# Mutating a nanobody against a Methanobacterium ArsR-type protein

The nanobody covers a helical face of an HTH ArsR-type domain-containing protein from Methanobacterium and reaches across to the neighbouring strands. This surface is rich in charged side chains, with an exposed tyrosine among them. Both the structures and the effects on binding described here are computed, resting on a model's assessment of each interface rather than on measurement.

Target: MLTEFFRNYPRIRVIDLLLSHPYTEYSKKDIAECADIARGTLYEFFDELNKYKLIKPTRKIGNTQLYSIDMDSLAVKALNAFQNILAATGIGEEVEVHGEVEDIDGLFNDIDKIFEDEMGSR

Starting nanobody: QVQLQESGGGLVQAGGSLRLSCVASGRIDDSHDMVWFRQAPGKERKFVAAIDGDDTVYAESVKGRFTISRDNAKNTVHLQMNSLKPEDTAVYYCHSGDGYLNRHYWGKGTQVTVSS

Modelled complex:
């Protein structure tokens, strides 16, 4: 979904992968393979994923560090809500409010809850 | 705190070789990634090679010509560059990232110039 809106850039492919599989742990090798990008390309932006708290380290197997999406970060919560809004409204078609009103309200409630949780948990 | 210092750059003829070194100071373990990047004038920084745990990764443009290695006893990473081409001309940077601490360290860079 994000790649349809933001184009098929490597960093968007990785973010889309991670959002779609919130409980999966990946090595950097796994991320590159599953997102279908070159390993070297991943290294060019991987540190930004950490910087913006999109991913977190989870555990180590041997010398390999694993990572998952950081579902507790505000950035991830906002991205997930945005992706849900895009899915509800449909890209490339006129939006029919009637057929999706309940879903749209649910998405806005999720967004409001995200901001309340982040502001309250500080 | 980690400080990185690159060395071994210089002017070399096409087809020649150079060996770059990156010495880390401060507290660094045998952790996850030591990376070489390069940046030609007016261009974006590009990945060259990495050691990540026991795994080595190379940009397609340098496979078979460059070899990355680590000497943990000396806190040093090397980049052996063979069969150099004018296209390899760039400032080469050493980088270390620690995912747990979200800390990123860059060296000052070392110039590699390959003349035709």
């Amino acid at each position: 979904m994000l790649t349809e809106f933001f184009r098929n850039y490597p960093r968007i492919r990785v973010i889309d992968l991670l959002l779609s599989h919130p409980y999966t742990e990946y090595s950097k090798k796994d991320i590159a393979e599953c997102a279908d990008i070159a390993r070297g390309t991943l290294y060019e932006f991987f540190d930004e994923l950490n910087k913006y708290k999109l991913i977190k380290p989870t555990r180590k197997i041997g010398n390999t560090q694993l990572y998952s999406i950081d579902m507790d970060s505000l950035a991830v919560k906002a991205l997930n809500a945005f992706q849900n809004i895009l899915a509800a409204t449909g890209i490339g078609e006129e939006v029919e409010v009637h057929g999706e009103v309940e879903d749209i309200d649910g998405l806005f409630n999720d967004i409001d809850k995200i901001f309340e949780d982040e502001m309250g948990s500080r | 705190q980690v400080q990185l210092q690159e060395s071994g750059g210089g002017l070399v003829q096409a087809g020649g070789s150079l060996r770059l070194s990156c010495v880390a100071s401060g507290r660094i373990d045998d952790s996850h990634d030591m990376v070489w990047f390069r940046q030609a004038p007016g261009k974006e920084r590009k990945f060259v090679a990495a050691i990540d745990g026991d795994d080595t990764v190379y940009a397609e443009s340098v496979k078979g010509r460059f070899t990355i290695s680590r000497d943990n006893a000396k806190n040093t990473v090397h980049l052996q560059m063979n069969s150099l081409k004018p296209e390899d001309t760039a400032v080469y940077y050493c980088h270390s990232g620690d995912g747990y601490l979200n800390r990123h360290y860059w060296g000052k860079g070392t110039q590699v110039t390959v003349s035709s």

Numbering runs sequentially along each chain rather than following an antibody scheme.

At the outset, the nanobody's Val35, Phe47, Ala50 and Val57 gather around target Tyr43, while its Asp33 and Asp55 pair with target Lys28 and Arg39. CDR3 reaches target Asp47 and Pro57. Each mutant is built on, and compared with, the working design, meaning the best so far.

## Tyr100Leu

Tyr100 in CDR3 rests against target Pro57. With leucine in its place, predicted affinity is essentially unchanged, and the tyrosine stays. Leu100 lies against the same proline, so an aliphatic side chain apparently serves as well as a ring here.

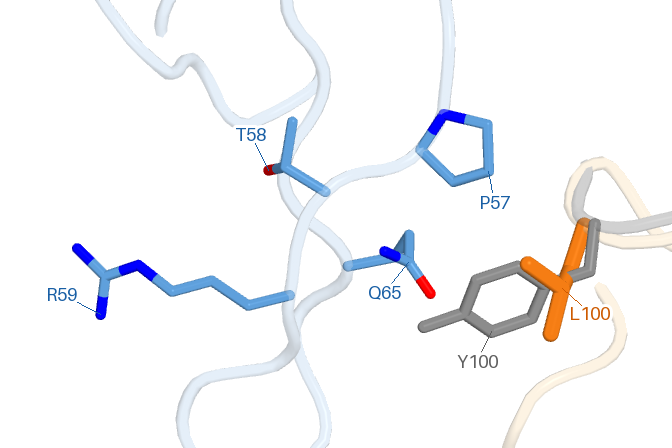
Tyr100Leu near target Pro57, Thr58, Arg59 and Gln65, with the old side chain gray, the new one orange and target residues blue. Dashes in these pictures mark polar contacts in a single prediction; the text counts only contacts that most of the models share.

## His32Tyr

His32 in CDR1 has no persistent contact with the target. The tyrosine mutant is computed to be neutral and is set aside. Tyr32 finds no partner either, and a new hydrogen bond from neighbouring Ser31 to target Lys60 brings no evident gain.

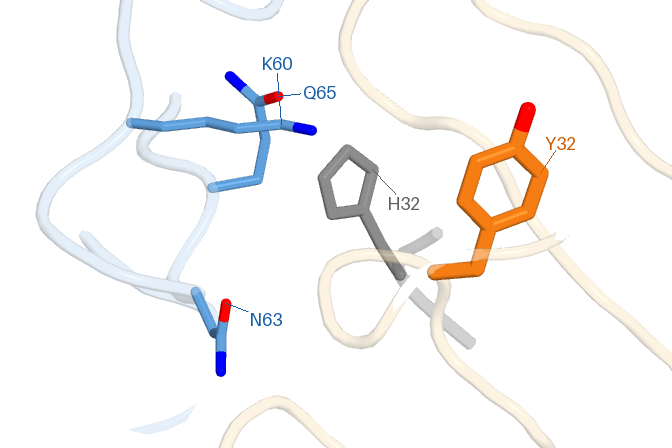
His32Tyr with target Lys60, Asn63 and Gln65.

## His95Phe

His95 in CDR3 hydrogen-bonds to target Asp47, which phenylalanine cannot do. Predicted affinity holds steady, and histidine is retained. Phe95 packs against Asp47 instead, while binder Asn102 gains a hydrogen bond to the backbone of target Asn50. These contacts may offset the lost bond.

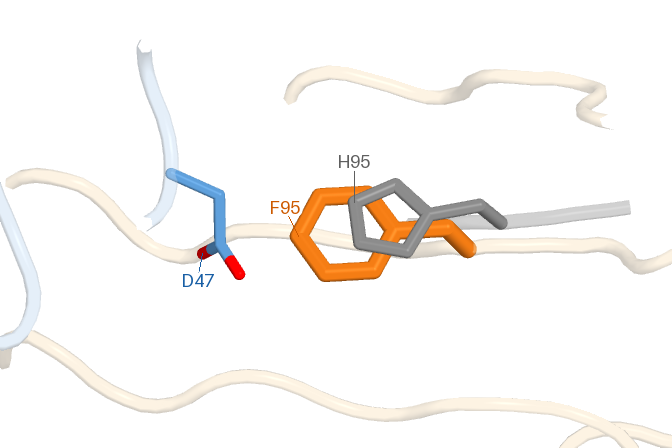
His95Phe beside target Asp47.

## Asn102Tyr

Asn102 in CDR3 only grazes target Asn50 and Lys51. The tyrosine mutant is expected to be a much stronger binder and becomes the working design.

Tyr102 lies against target Asn50 and Lys53 and hydrogen-bonds to target Asp70. Nearby, the binder's His95 and His104 give up side-chain hydrogen bonds to target Asp47, with His104 bonding to Asn50 instead. The likely gain is reach: a broad ring covers surface that the short asparagine leaves unused.

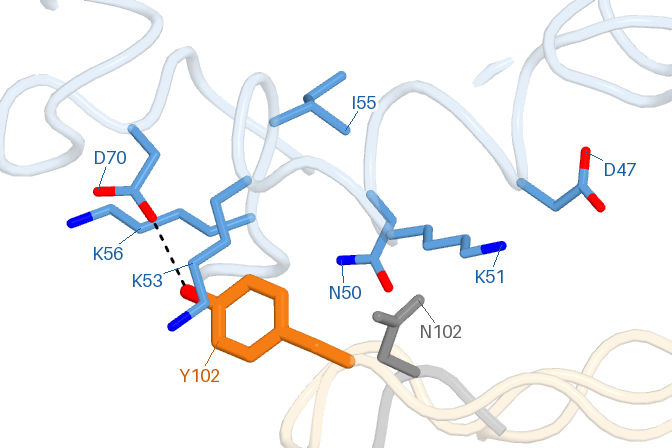
Asn102Tyr with target Asn50, Lys51, Lys53, Asp70 and nearby residues.

## Val35Phe

Val35 in CDR1 sits against target Tyr43. Enlarging it to phenylalanine leaves predicted affinity about where it was, so valine remains. Phe35 meets the same tyrosine, with contacts gained and lost elsewhere. The site seems to accept extra bulk without rewarding it.

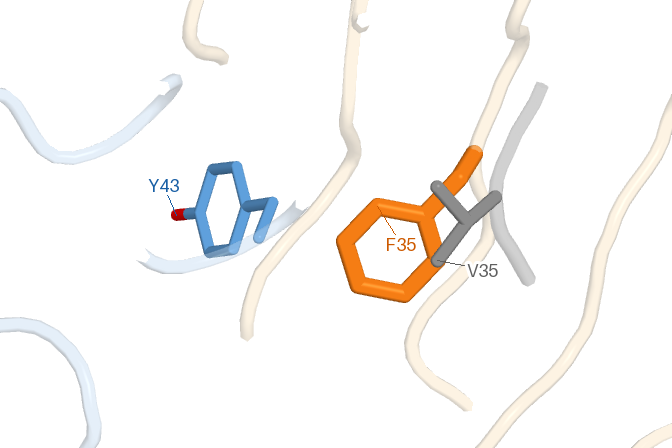
Val35Phe beside target Tyr43.

## His104Tyr

His104 in CDR3 now lies across target Asp47, Asn50 and Lys51, hydrogen-bonding to Asn50 and the Asp47 backbone. Tyrosine here is computed to be favorable, and it joins Tyr102 in the working design.

Tyr104 packs against Asp47 and Lys51, keeps the bond to Asn50 and reaches the Lys51 backbone. Binder His95 recovers its hydrogen bond to Asp47, while Tyr102 loses its bond to target Asp70. The longer aromatic side chain probably spans this stretch of helix better.

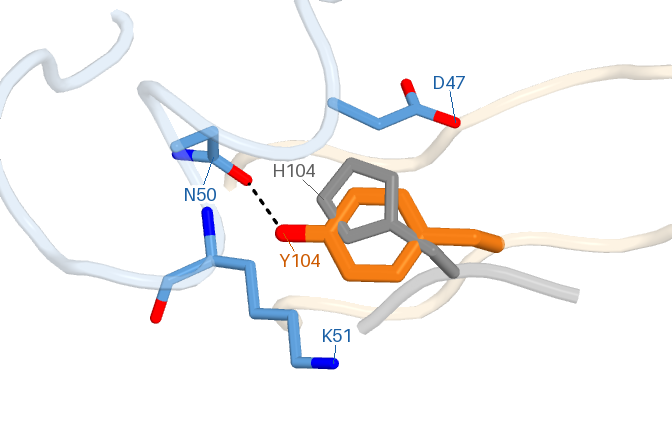
His104Tyr with target Asp47, Asn50 and Lys51.

## Tyr100Gln

In the current working design, Tyr100 covers target Pro57 and Gln65 and hydrogen-bonds to Gln65 and the Thr58 backbone. Changing it to glutamine makes predicted affinity decrease sharply, so tyrosine is kept.

Gln100 still touches Pro57 and bonds to Gln65, but loses the packing on Gln65 and the bond to Thr58. Since leucine was tolerated, albeit in an earlier background, nonpolar bulk probably matters more than the hydroxyl.

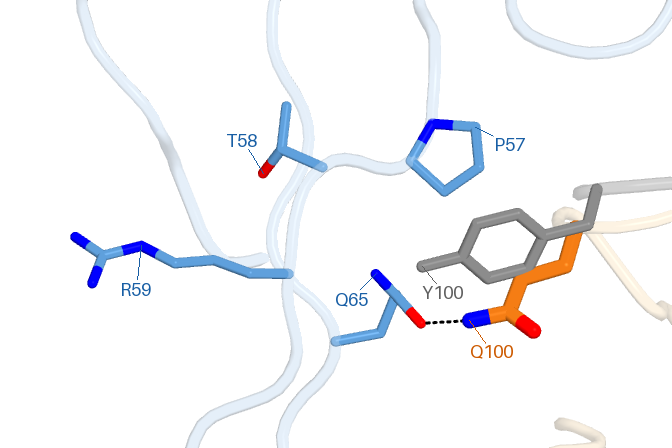
Tyr100Gln with target Pro57, Thr58, Arg59 and Gln65.

## His95Gln

Here glutamine replaces His95, the hydrogen-bond partner of target Asp47. The mutant is expected to be a weaker binder and is dropped.

Gln95 preserves that bond, but binder contacts with target Arg39, Glu44 and the Lys51 backbone disappear elsewhere. Taken with the earlier neutral phenylalanine, this suggests that a ring at position 95 supports the interface in a way the bond alone does not.

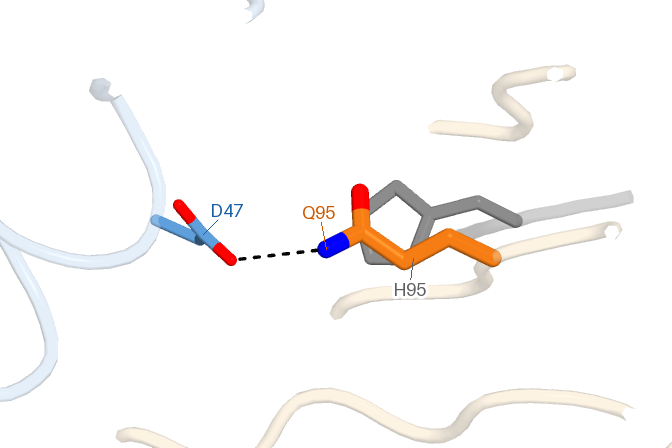
His95Gln beside target Asp47.

## Asp55Phe

Asp55 in CDR2 forms a salt bridge with target Arg39. Phenylalanine at this position is computed to be strongly unfavorable, and the aspartate stays.

Phe55 merely brushes target Arg39 and Thr64. Binder Asp52 also loses its salt bridge to Arg39, and framework Phe37 leaves target Tyr43 and Glu44. Removing the arginine's charge partner plausibly loosens this whole side of the interface.

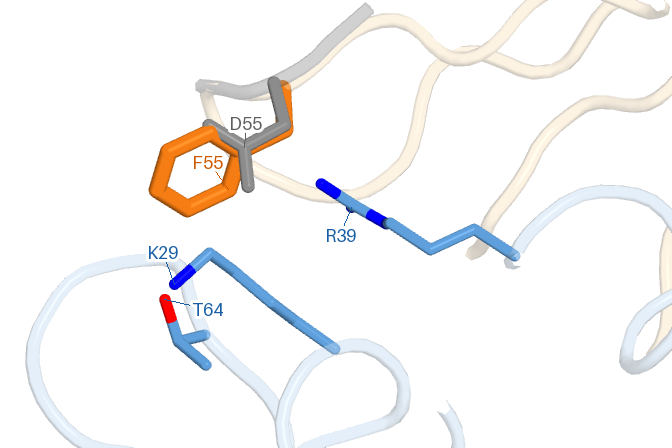
Asp55Phe with target Lys29, Arg39 and Thr64.

## Asp30Ser

Asp30 in CDR1 makes only glancing contact with target Asn63. Serine produces no appreciable change in predicted affinity and is not adopted. Ser30 settles against Asn63, but this small peripheral contact seems to count for little.

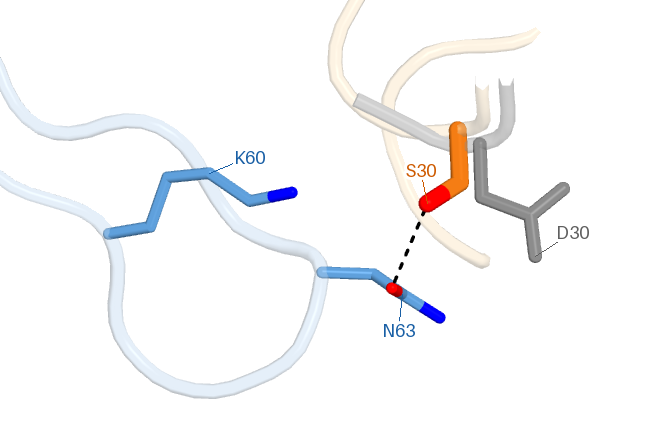
Asp30Ser with target Lys60 and Asn63.

## Asp52Glu

Asp52 in CDR2 pairs with target Arg39 and both packs against and hydrogen-bonds to target Tyr43. Glutamate keeps the charge and adds a methylene. Predicted affinity decreases steeply, and the working design stands.

Glu52 retains all those interactions, and only the hydrogen bond from binder Asp54 to target Asn63 is lost. The contacts do not explain so large an effect.

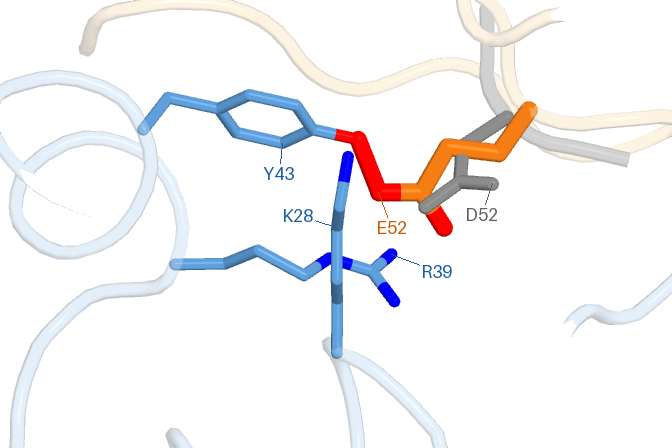
Asp52Glu with target Lys28, Arg39 and Tyr43.

## Ser31Arg

Ser31 in CDR1 touches target Lys60. The arginine mutant is expected to bind about as well and is not carried forward. Arg31 has no lasting target contact, which suggests that the serine's contact is dispensable.

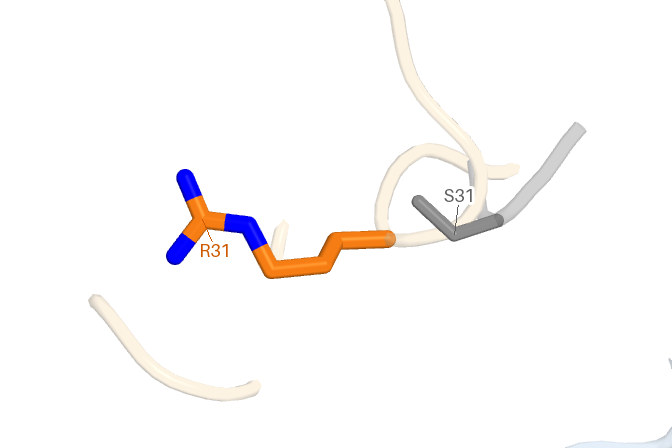
Ser31Arg with the old binder laid onto the new pose and no target residue close enough to draw.

## Asp30His

Asp30, still just skimming target Asn63, is now exchanged for histidine. The computed effect is negligible, so aspartate remains. His30 does not engage the target consistently, as might be expected at the rim of the interface.

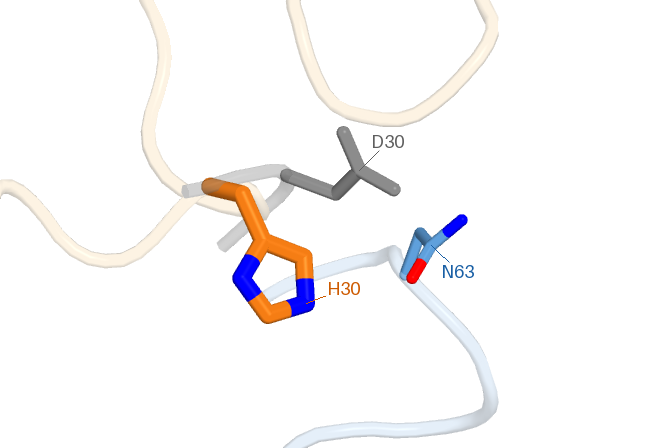
Asp30His near target Asn63.

## Gly99His

Gly99 in CDR3 contributes only a backbone hydrogen bond to target Asn50. When it becomes histidine, predicted affinity increases, and the mutation enters the working design alongside Tyr102 and Tyr104.

His99 keeps the backbone bond, nestles among target Phe46, Asn50, Pro57 and Tyr67, and hydrogen-bonds to target Asp47 and Tyr67. It appears to fill a vacant hollow between helix and strands, where a polar ring suits both the aromatic lining and the polar rim. Meanwhile, binder Asp52 switches its salt bridge from target Arg39 to Lys28.

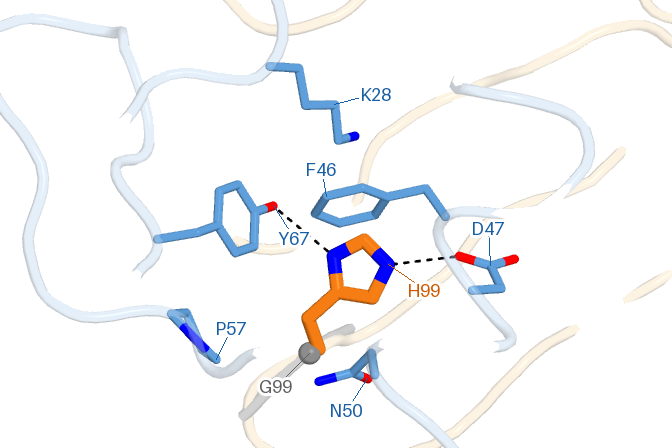
Gly99His with target Phe46, Asp47, Asn50, Pro57 and Tyr67.

## Asp52Glu again

Asp52 now pairs with target Lys28 while still hydrogen-bonding to target Tyr43. In this setting, glutamate is computed to be neutral, and aspartate is retained.

Glu52 keeps the Tyr43 bond and pairs with target Arg39 instead. The same mutation carried a heavy predicted cost before His99 arrived, so its effect seems to depend on context, though the contacts do not show why.

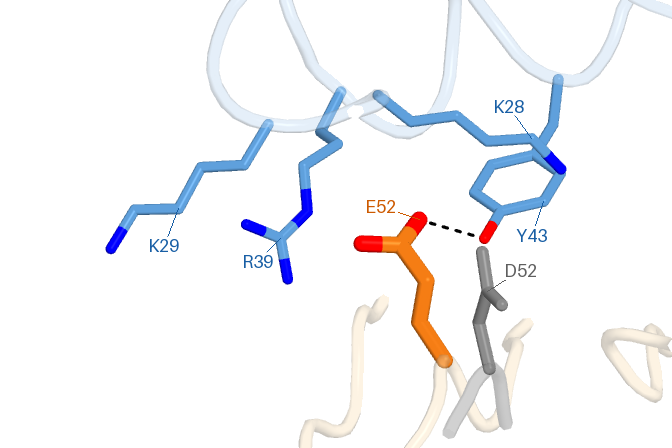
Asp52Glu with target Lys28, Lys29, Arg39 and Tyr43.

## Asp30Arg

Asp30 now lies against target Lys60, forming a salt bridge and a backbone hydrogen bond. Reversing its charge with arginine leaves predicted affinity much the same, and the working design is unchanged. Arg30 has no stable target contact, so even this attractive-looking salt bridge probably contributes little.

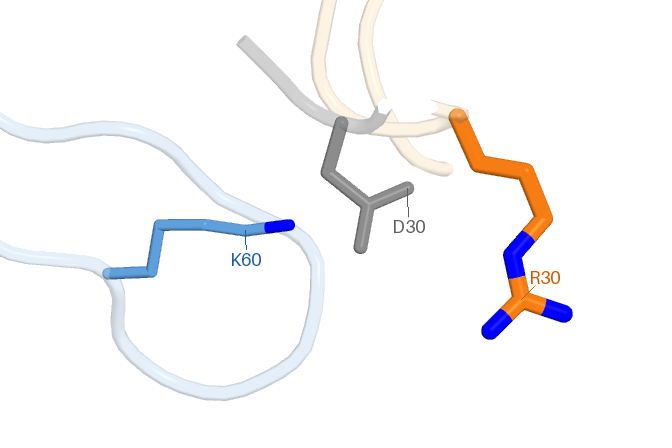
Asp30Arg near target Lys60.

## Tyr104Gln

Tyr104 packs against target Asp47 and Lys51 and hydrogen-bonds to Asn50 and the Lys51 backbone. Substituting glutamine is computed to be unfavorable, so tyrosine stays. Gln104 holds only the packing on Asp47, and the flexible amide presumably covers too little of the helix.

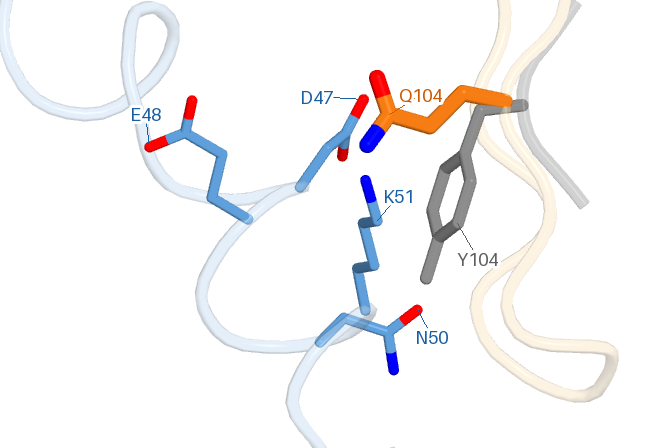
Tyr104Gln with target Asp47, Glu48, Asn50 and Lys51.

## Tyr104His

This mutation returns Tyr104, with its contacts to target Asp47, Asn50 and Lys51, to the original histidine. The mutant is expected to be a weaker binder and is not kept.

His104 touches the same residues and bonds to Asn50, but misses the Lys51 backbone, and binder Phe37 loses contact with target Glu44. Glutamine misses that backbone too, which points to tyrosine's length and hydroxyl as the likely advantage.

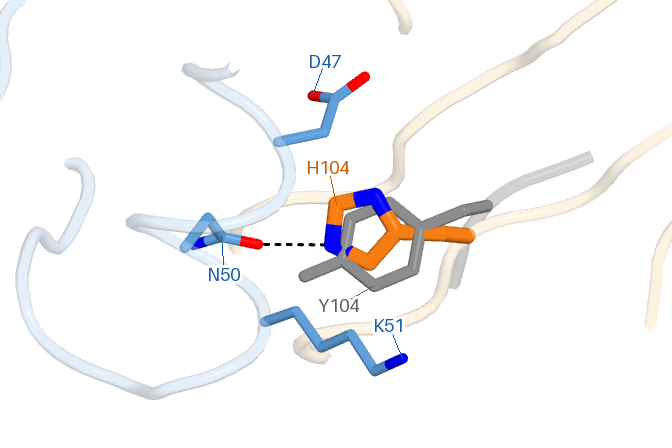
Tyr104His with target Asp47, Asn50 and Lys51.

## What this target wants from a binder

The best design carries Gly99His, Asn102Tyr and His104Tyr, all in CDR3. Its interface is modelled with confidence, and it is expected to be a much stronger binder than the starting nanobody.

Final nanobody: QVQLQESGGGLVQAGGSLRLSCVASGRIDDSHDMVWFRQAPGKERKFVAAIDGDDTVYAESVKGRFTISRDNAKNTVHLQMNSLKPEDTAVYYCHSGDHYLYRYYWGKGTQVTVSS

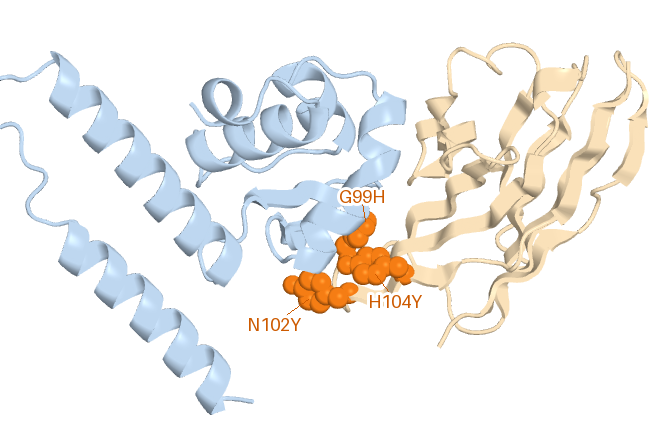
The final complex, with the target pale blue, the binder pale orange and side chains that differ from the start as orange spheres.

The predictions favor a CDR3 rich in rings. They place tyrosines at binder positions 102 and 104 along target Asp47, Asn50, Lys51 and Lys53, and histidine at 99 beside target Phe46 and Tyr67. Position 100 appears to need nonpolar bulk against target Pro57, and position 95 a ring beside target Asp47.

On the other side, the modelled interface relies on binder Asp55 facing target Arg39, with aspartate the safer choice at 52. Binder Asp33 against target Lys28 and the packing of framework Phe47 around target Tyr43 persist in the final model, although neither residue was mutated.

The predictions argue against glutamine at binder positions 95, 100 or 104, histidine at 104, and trading the charge at 55 for an aromatic ring. The mutations tried at CDR1 positions 30, 31, 32 and 35 make little computed difference. The predicted gains come from extending CDR3 side chains onto nearby, underused surface while preserving the acidic contacts of CDR2.